The target was a FlgD Ig-like domain-containing protein, or possibly just one domain of it. The binding site lay across several beta strands and a loop, and the binder was a 94-residue minibinder.

Target sequence: MFNSYLLGSGAPAVASFEITPSDTTTFPRAIRAVTINAGGTLAWRGDDGQINQTSPLPAGTYPLSADRILESGTTATGITGWV

Starting binder: SKKKWRITMTKREFFDIVQIEADIRGVDFDEDDFDDFIKELIEFMKEMRSALSEDDDDDDLFYFDKKNDEFVMVLNDKFLKAWAKTTKKFFKKQ

Modelled complex:
Amino acid sequence: MFNSYLLGSGAPAVASFEITPSDTTTFPRAIRAVTINAGGTLAWRGDDGQINQTSPLPAGTYPLSADRILESGTTATGITGWV
Amino acid sequence: SKKKWRITMTKREFFDIVQIEADIRGVDFDEDDFDDFIKELIEFMKEMRSALSEDDDDDDLFYFDKKNDEFVMVLNDKFLKAWAKTTKKFFKKQ
């Protein structure tokens, strides 16, 4: 009974949006995952305002917590953020 | 403290993130698959540590915090590379 009540969606209730890396644009909501279609480095700003940058990552979906994907330090492309 | 990008998430939140890649690939993914995904991730992290990494003290990159009922993960290059290998292997087998 409780499981039936809680199964209302069946799939994760996530929303996504296409990201153009920007040093100045803050997302309306922090993302909790990112998908990159063409591999490269990824630079982001976390909830404490600190910046992290990876070495090159292959295409795929990665966990993170970020309110910006930075143009400076990001070479990955085809980026989707998930909230 | 500056190179430690720790995030925490519940089991459900972690499952939801892995489910994103499953949905992109069109693969059914349930809780048994999630248990297997976690095992694969741990195995790849062990493989990366065993490459002369006994002198590397990054053993706490991914663990379950029983007190807070959450997974903890450190988003460094080792973890992110293990994550990429796990998702590639797990979702490419179909």

The site centred on the target's stretch from Thr54 to Ser65, with Arg32, Ala33, Asn52 and Trp82 around it. The binder approached with its first and fourth helices, two strands and a loop near its N-terminus. All structures, and every verdict on whether binding rose, fell or held, came from computation and were not measured. Each mutant was built on the best design so far, called the template.

## Mutant 1: positions 16 and 24

With leucine in place of Asp16 and tyrosine in place of Ile24, predicted binding was essentially unchanged. Both sat in the binder's first helix. Asp16 had rested against target Pro12, whereas the leucine met Val14. Ile24 had only grazed target Thr35 and Thr61, while the longer tyrosine lay against Thr35 and hydrogen-bonded to Asn37. Binder Arg25 also gained a hydrogen bond to the backbone of target Ala59. These additions brought no net benefit, and the template was kept.

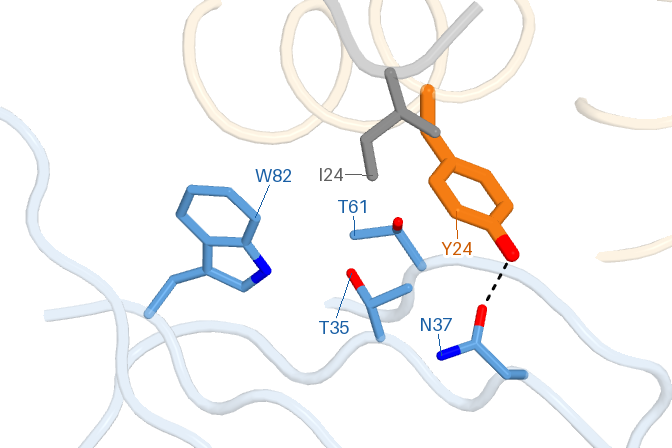
Tyrosine in place of Ile24 near target Thr35 and Asn37, with the old side chain gray, the new one orange and target residues blue. Dashes in these pictures mark polar contacts in a single prediction; the discussion ignores those that don't recur across predictions.

## Mutant 2: positions 20 and 81

Histidine in place of Ile20, with asparagine in place of Lys81, made a far poorer predicted binder. From the first helix, Ile20 had bridged target Thr61 and Trp82, but histidine kept only Trp82. In the fourth helix, the asparagine lost the faint touch of Lys81 on target Ser55. A flat, polar ring may have filled the space less well than branched isoleucine, although the two substitutions were not separated.

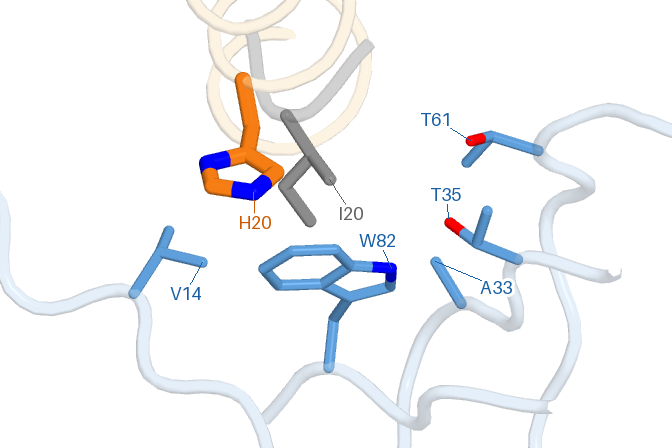
Histidine in place of Ile20, with target Thr61 and Trp82.

## Mutant 3: positions 20 and 21

Given phenylalanine in place of Ile20 and glutamine in place of Glu21, the modelled interface deteriorated sharply. The phenylalanine reached target Val14, Arg32, Ala33 and Trp82 but left Thr61. Glu21 had hydrogen-bonded to both the backbone and side chain of that threonine, while glutamine merely lay against it. The binder shifted, and its Trp5, Ile17 and Met73 each gave up an interaction. Wider contact at position 20 apparently could not make up for the looser hold on Thr61 and the altered seating.

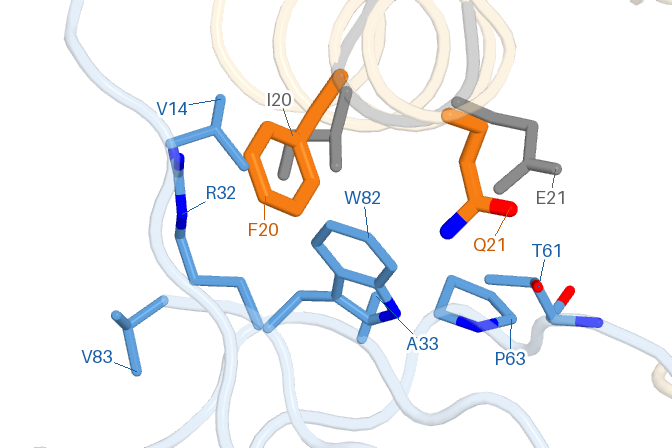
Phenylalanine in place of Ile20 and glutamine in place of Glu21 near target Arg32, Thr61 and Trp82, with the old binder laid onto the new pose.

## Mutant 4: positions 5 and 17

The mutant with threonine in place of Trp5 and tryptophan in place of Ile17 was expected to be a much weaker binder. It could not be placed reliably on the target, so its contacts were unknown. Trp5, in the N-terminal loop, had touched target Gly46 and hydrogen-bonded to Asn52. Ile17, in the first helix, had fitted against target Ala33 and Pro63. A bulky indole might have crowded that spot, and the short threonine might have fallen short of Asn52.

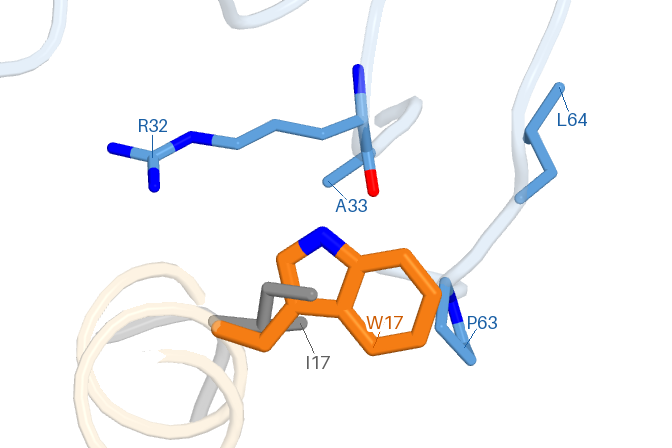
Tryptophan in place of Ile17 near target Ala33 and Pro63, with the mutant laid onto the template's pose.

## Mutant 5: positions 16 and 75

Glutamate in place of Asp16 and phenylalanine in place of Leu75 were together predicted to be harmless. The glutamate only brushed target Pro12 and Arg32. On the binder's third strand, phenylalanine kept the leucine's contacts with target Pro63 and Leu64 and added Ser65. However, the binder moved, separating its Trp5 from target Asn52 and its Met73 from Pro63. Gains and losses seemed to cancel, and the template stayed.

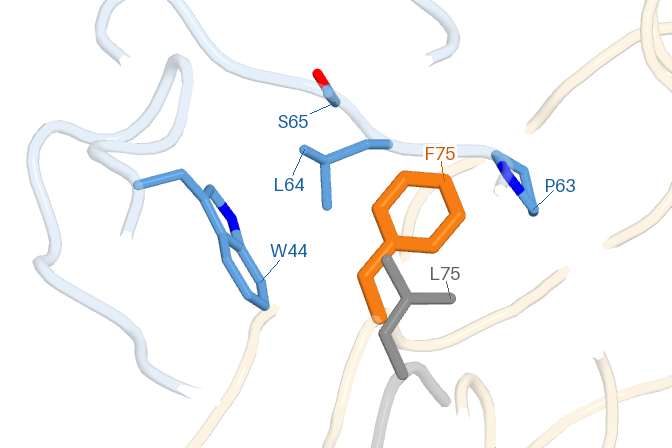
Phenylalanine in place of Leu75, beside target Pro63, Leu64 and Ser65.

## Mutant 6: positions 20 and 75

Predicted binding was reduced by tyrosine in place of Ile20 together with isoleucine in place of Leu75. Like the earlier rings at position 20, tyrosine touched target Trp82 but not Thr61. Isoleucine, which branches closer to the backbone than leucine, met target Trp44 instead of Pro63 and Leu64. The hydrogen bond from binder Trp5 to Asn52 also went. Both side chains remained largely hydrophobic, so shape was a plausible cause.

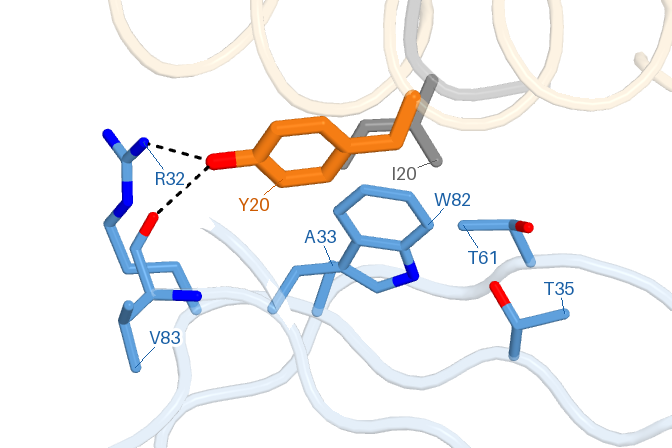
Tyrosine in place of Ile20, with target Thr61 and Trp82.

## Mutant 7: positions 16 and 75

Pairing leucine in place of Asp16 with tryptophan in place of Leu75 was predicted to be very harmful. The leucine touched target Pro12, as aspartate had. The tryptophan spread over target Trp44, Pro63, Leu64 and Ser65 and hydrogen-bonded to the Pro63 backbone, while binder Trp5 lost its hydrogen bond to Asn52. These contacts did not explain so large a drop. Since Leu16 had been tolerated in the first mutant, suspicion fell on the tryptophan, perhaps too large where phenylalanine had fitted.

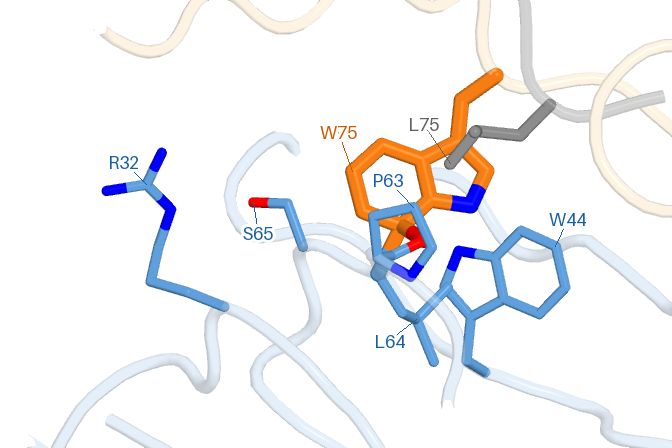
Tryptophan in place of Leu75, among target Trp44, Pro63, Leu64 and Ser65.

## Mutant 8: positions 20 and 24

Serine in place of Ile20 and lysine in place of Ile24 gave a much poorer predicted binder. Both new residues touched target Trp82, but neither reached Thr61. Binder Ile17 also came away from target Pro63, and Glu21 lost its hydrogen bond to the Thr61 backbone. Trading two hydrophobic side chains for polar ones probably loosened this face of the first helix.

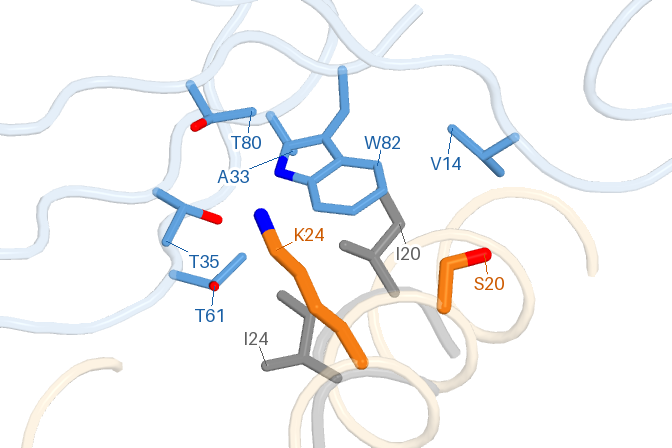
Serine in place of Ile20 and lysine in place of Ile24, near target Thr61 and Trp82.

## Mutant 9: positions 5 and 7

With arginine in place of Trp5 and methionine in place of Ile7, the modelled interface improved. Arginine stayed against target Asn52, though without the tryptophan's hydrogen bond or its contact with Gly46. On the first strand, Ile7 had touched only target Pro63, whereas methionine also reached Arg32, Leu64 and Ser65. Its long, flexible chain may have followed that surface better, but neither substitution was tried alone. Both were carried forward as the new template.

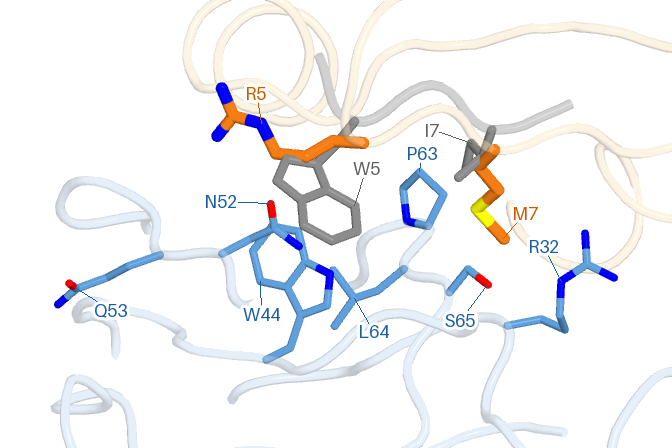
Arginine in place of Trp5 and methionine in place of Ile7, with target Arg32, Asn52, Pro63 and Ser65.

## Mutant 10: positions 77 and 80

Alanine in place of both Asp77 and Leu80 greatly reduced predicted binding. In the fourth helix, Asp77 had hydrogen-bonded to the backbone and hydroxyl of target Ser55, which a methyl group cannot do. Leu80 had covered target Leu57 and Tyr62, and alanine kept only Leu57. The template's hydrogen bond from Lys81 to Ser55 also disappeared, as did contacts of binder Met7 with Arg32 and Leu75 with Pro63. A new touch of binder Phe14 on Pro63 seemingly did little to offset these losses.

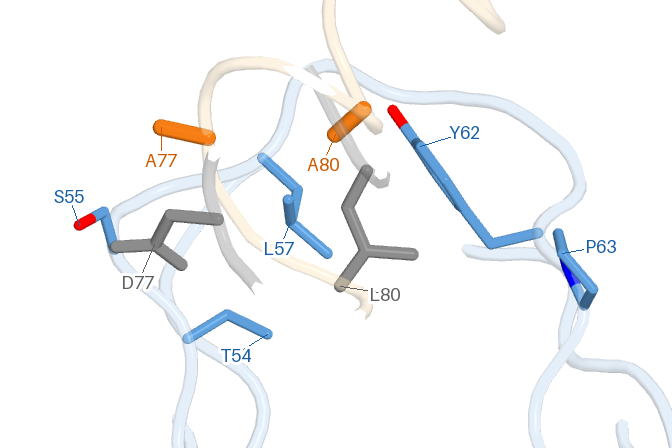
Alanine in place of Asp77 and Leu80, facing target Ser55, Leu57 and Tyr62.

## Mutant 11: positions 83 and 84

Glutamate in place of Trp83, alongside phenylalanine in place of Ala84, was expected to yield a far weaker binder. No dependable binding arrangement emerged. In the template's fourth helix, Trp83 had lain on target Tyr62 and Pro63 and hydrogen-bonded to the Thr61 backbone, while Ala84 sat against Pro58 and Tyr62. Putting a charge on that nonpolar patch, or a large ring in the alanine's small space, could each have been responsible.

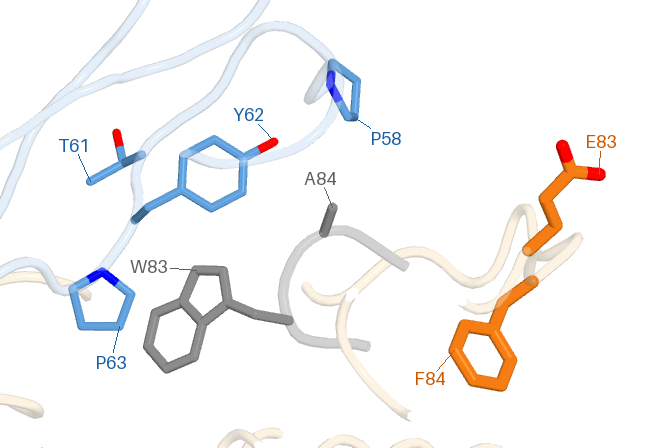
Glutamate in place of Trp83 and phenylalanine in place of Ala84 near target Pro58, Tyr62 and Pro63, with the mutant laid onto the template's pose.

## Mutant 12: positions 7 and 80

Tyrosine in place of Met7 and methionine in place of Leu80 left predicted binding about the same. Of the contacts Met7 had made, tyrosine retained only target Ser65. Met80 kept target Leu57 and Tyr62 and extended to Trp44 and Thr54. As the binder shifted, its Arg5 left Asn52 for a salt bridge with target Asp47, Lys81 hydrogen-bonded to the Pro56 backbone, and Phe14 replaced Met73 against Pro63. This looked like an even trade, and neither substitution was kept.

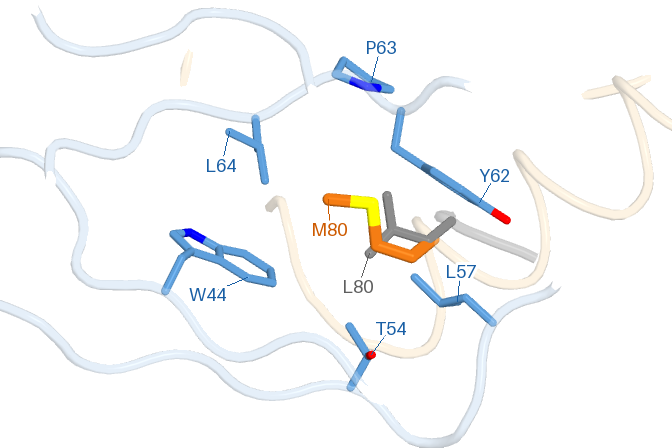
Methionine in place of Leu80, among target Trp44, Thr54, Leu57 and Tyr62.

## Mutant 13: positions 20 and 84

The modelled interface deteriorated badly with methionine in place of Ile20 and arginine in place of Ala84. Although hydrophobic, methionine held only target Trp82 and missed Thr61. Arginine kept target Pro58 but lost Tyr62. Binder Met7 also left Pro63, and Lys81 no longer hydrogen-bonded to Ser55. The long, charged arginine may have stopped the fourth helix from sitting close, though its share of the loss was unclear.

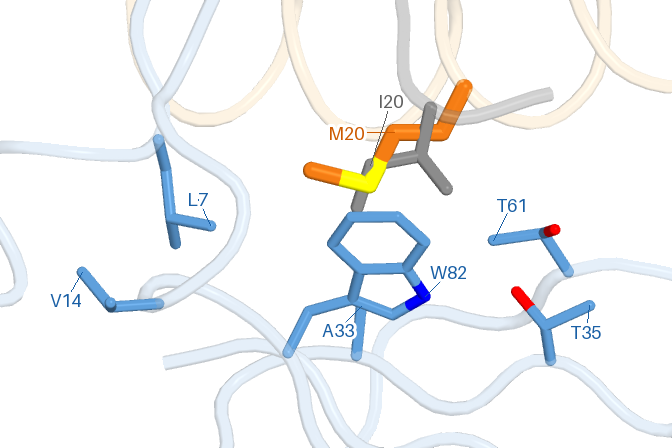
Methionine in place of Ile20, with target Thr61 and Trp82.

## Mutant 14: positions 20 and 83

Glutamine in place of Ile20 combined with isoleucine in place of Trp83 was predicted to be severely harmful. The model could not settle on a position for this binder. Both original residues had engaged target Thr61, from different helices. Isoleucine lacks the indole's broad face and hydrogen-bond donor, and glutamine is polar, so both helices may have lost their footing together.

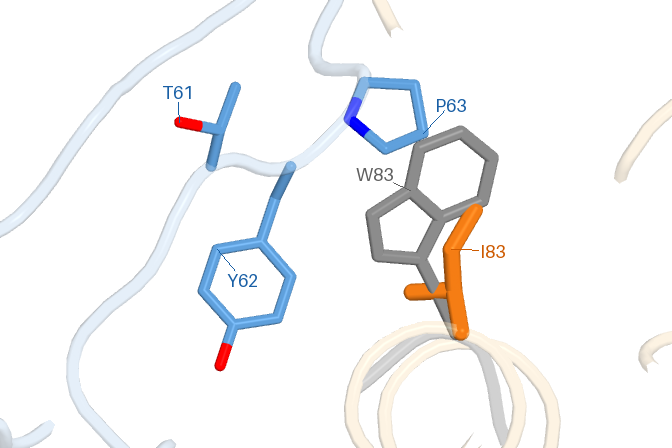
Isoleucine in place of Trp83 near target Thr61, Tyr62 and Pro63, with the mutant laid onto the template's pose.

## Mutant 15: positions 2 and 14

Asparagine in place of Lys2 and leucine in place of Phe14 produced a better predicted binder. Neither position, one in the N-terminal loop and the other in the first helix, made lasting contact with the target before or after. The contacts therefore offered no explanation, though an effect on the binder's own fold was possible. Both substitutions joined the template.

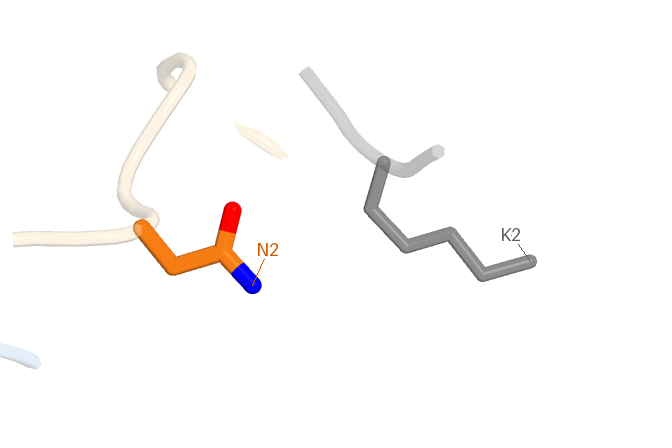
Asparagine in place of Lys2, with the old binder laid onto the new pose and no target residue near enough to draw.

## Mutant 16: positions 77 and 80

With glutamine in place of Asp77 and methionine in place of Leu80, the design was expected to be a weaker binder. Glutamine still hydrogen-bonded to the side chain of target Ser55, but lost the aspartate's bond to its backbone and the close fit against Thr54. Binder Lys81 also let go of Ser55, while Glu21 gained a contact with target Gly60. Met80 made the same contacts as in mutant 12, where it had been tolerated, which suggested that the longer, neutral glutamine was the problem. The template was retained.

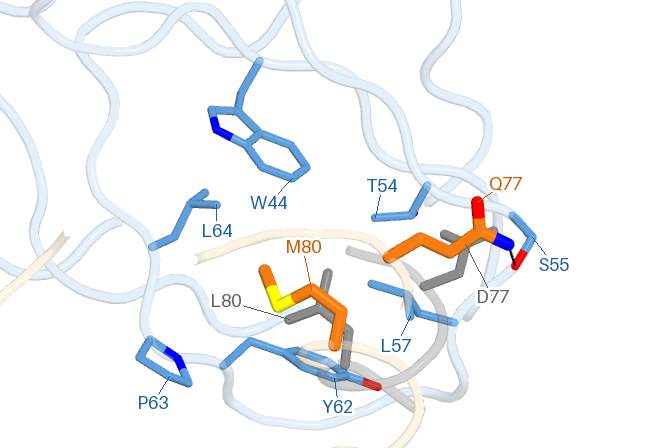
Glutamine in place of Asp77 and methionine in place of Leu80, with target Thr54, Ser55, Leu57 and Tyr62.

## The resulting design

The best design was mutant 15, which differed from the start by Asn2, Arg5, Met7 and Leu14. It was a better predicted binder than the starting design, with a confidently modelled interface.

Final binder: SNKKRRMTMTKRELFDIVQIEADIRGVDFDEDDFDDFIKELIEFMKEMRSALSEDDDDDDLFYFDKKNDEFVMVLNDKFLKAWAKTTKKFFKKQ

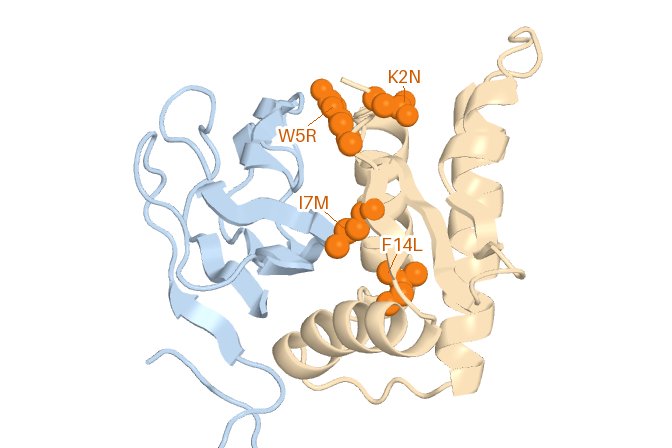
The final complex, with the target pale blue, the binder pale orange and side chains that differ from the start as orange spheres.

Since substitutions came in pairs, lessons about single positions remained inferences. The predictions favored a nonpolar cover over target Leu57, Tyr62, Pro63 and Leu64, supplied by binder Ile17, Met73, Leu75, Phe79, Leu80 and Trp83, with a small alanine at 84. They also favored isoleucine at 20, spanning target Thr61 and Trp82, since every mutant that replaced it fared worse. Around this core, they favored hydrogen bonds from binder Glu21 and Trp83 to target Thr61, and from a short, acidic Asp77 to Ser55.

Binder positions 16 and 24 showed some tolerance, as did phenylalanine at 75 and methionine at 80, and arginine at 5 with a flexible methionine at 7 was predicted to be helpful. The predictions weighed against tryptophan at 17 or 75, large residues at 84, removing Trp83, and anything that loosened the hold on target Thr61 or Ser55. They gave no reliable reward for simply touching more of the target.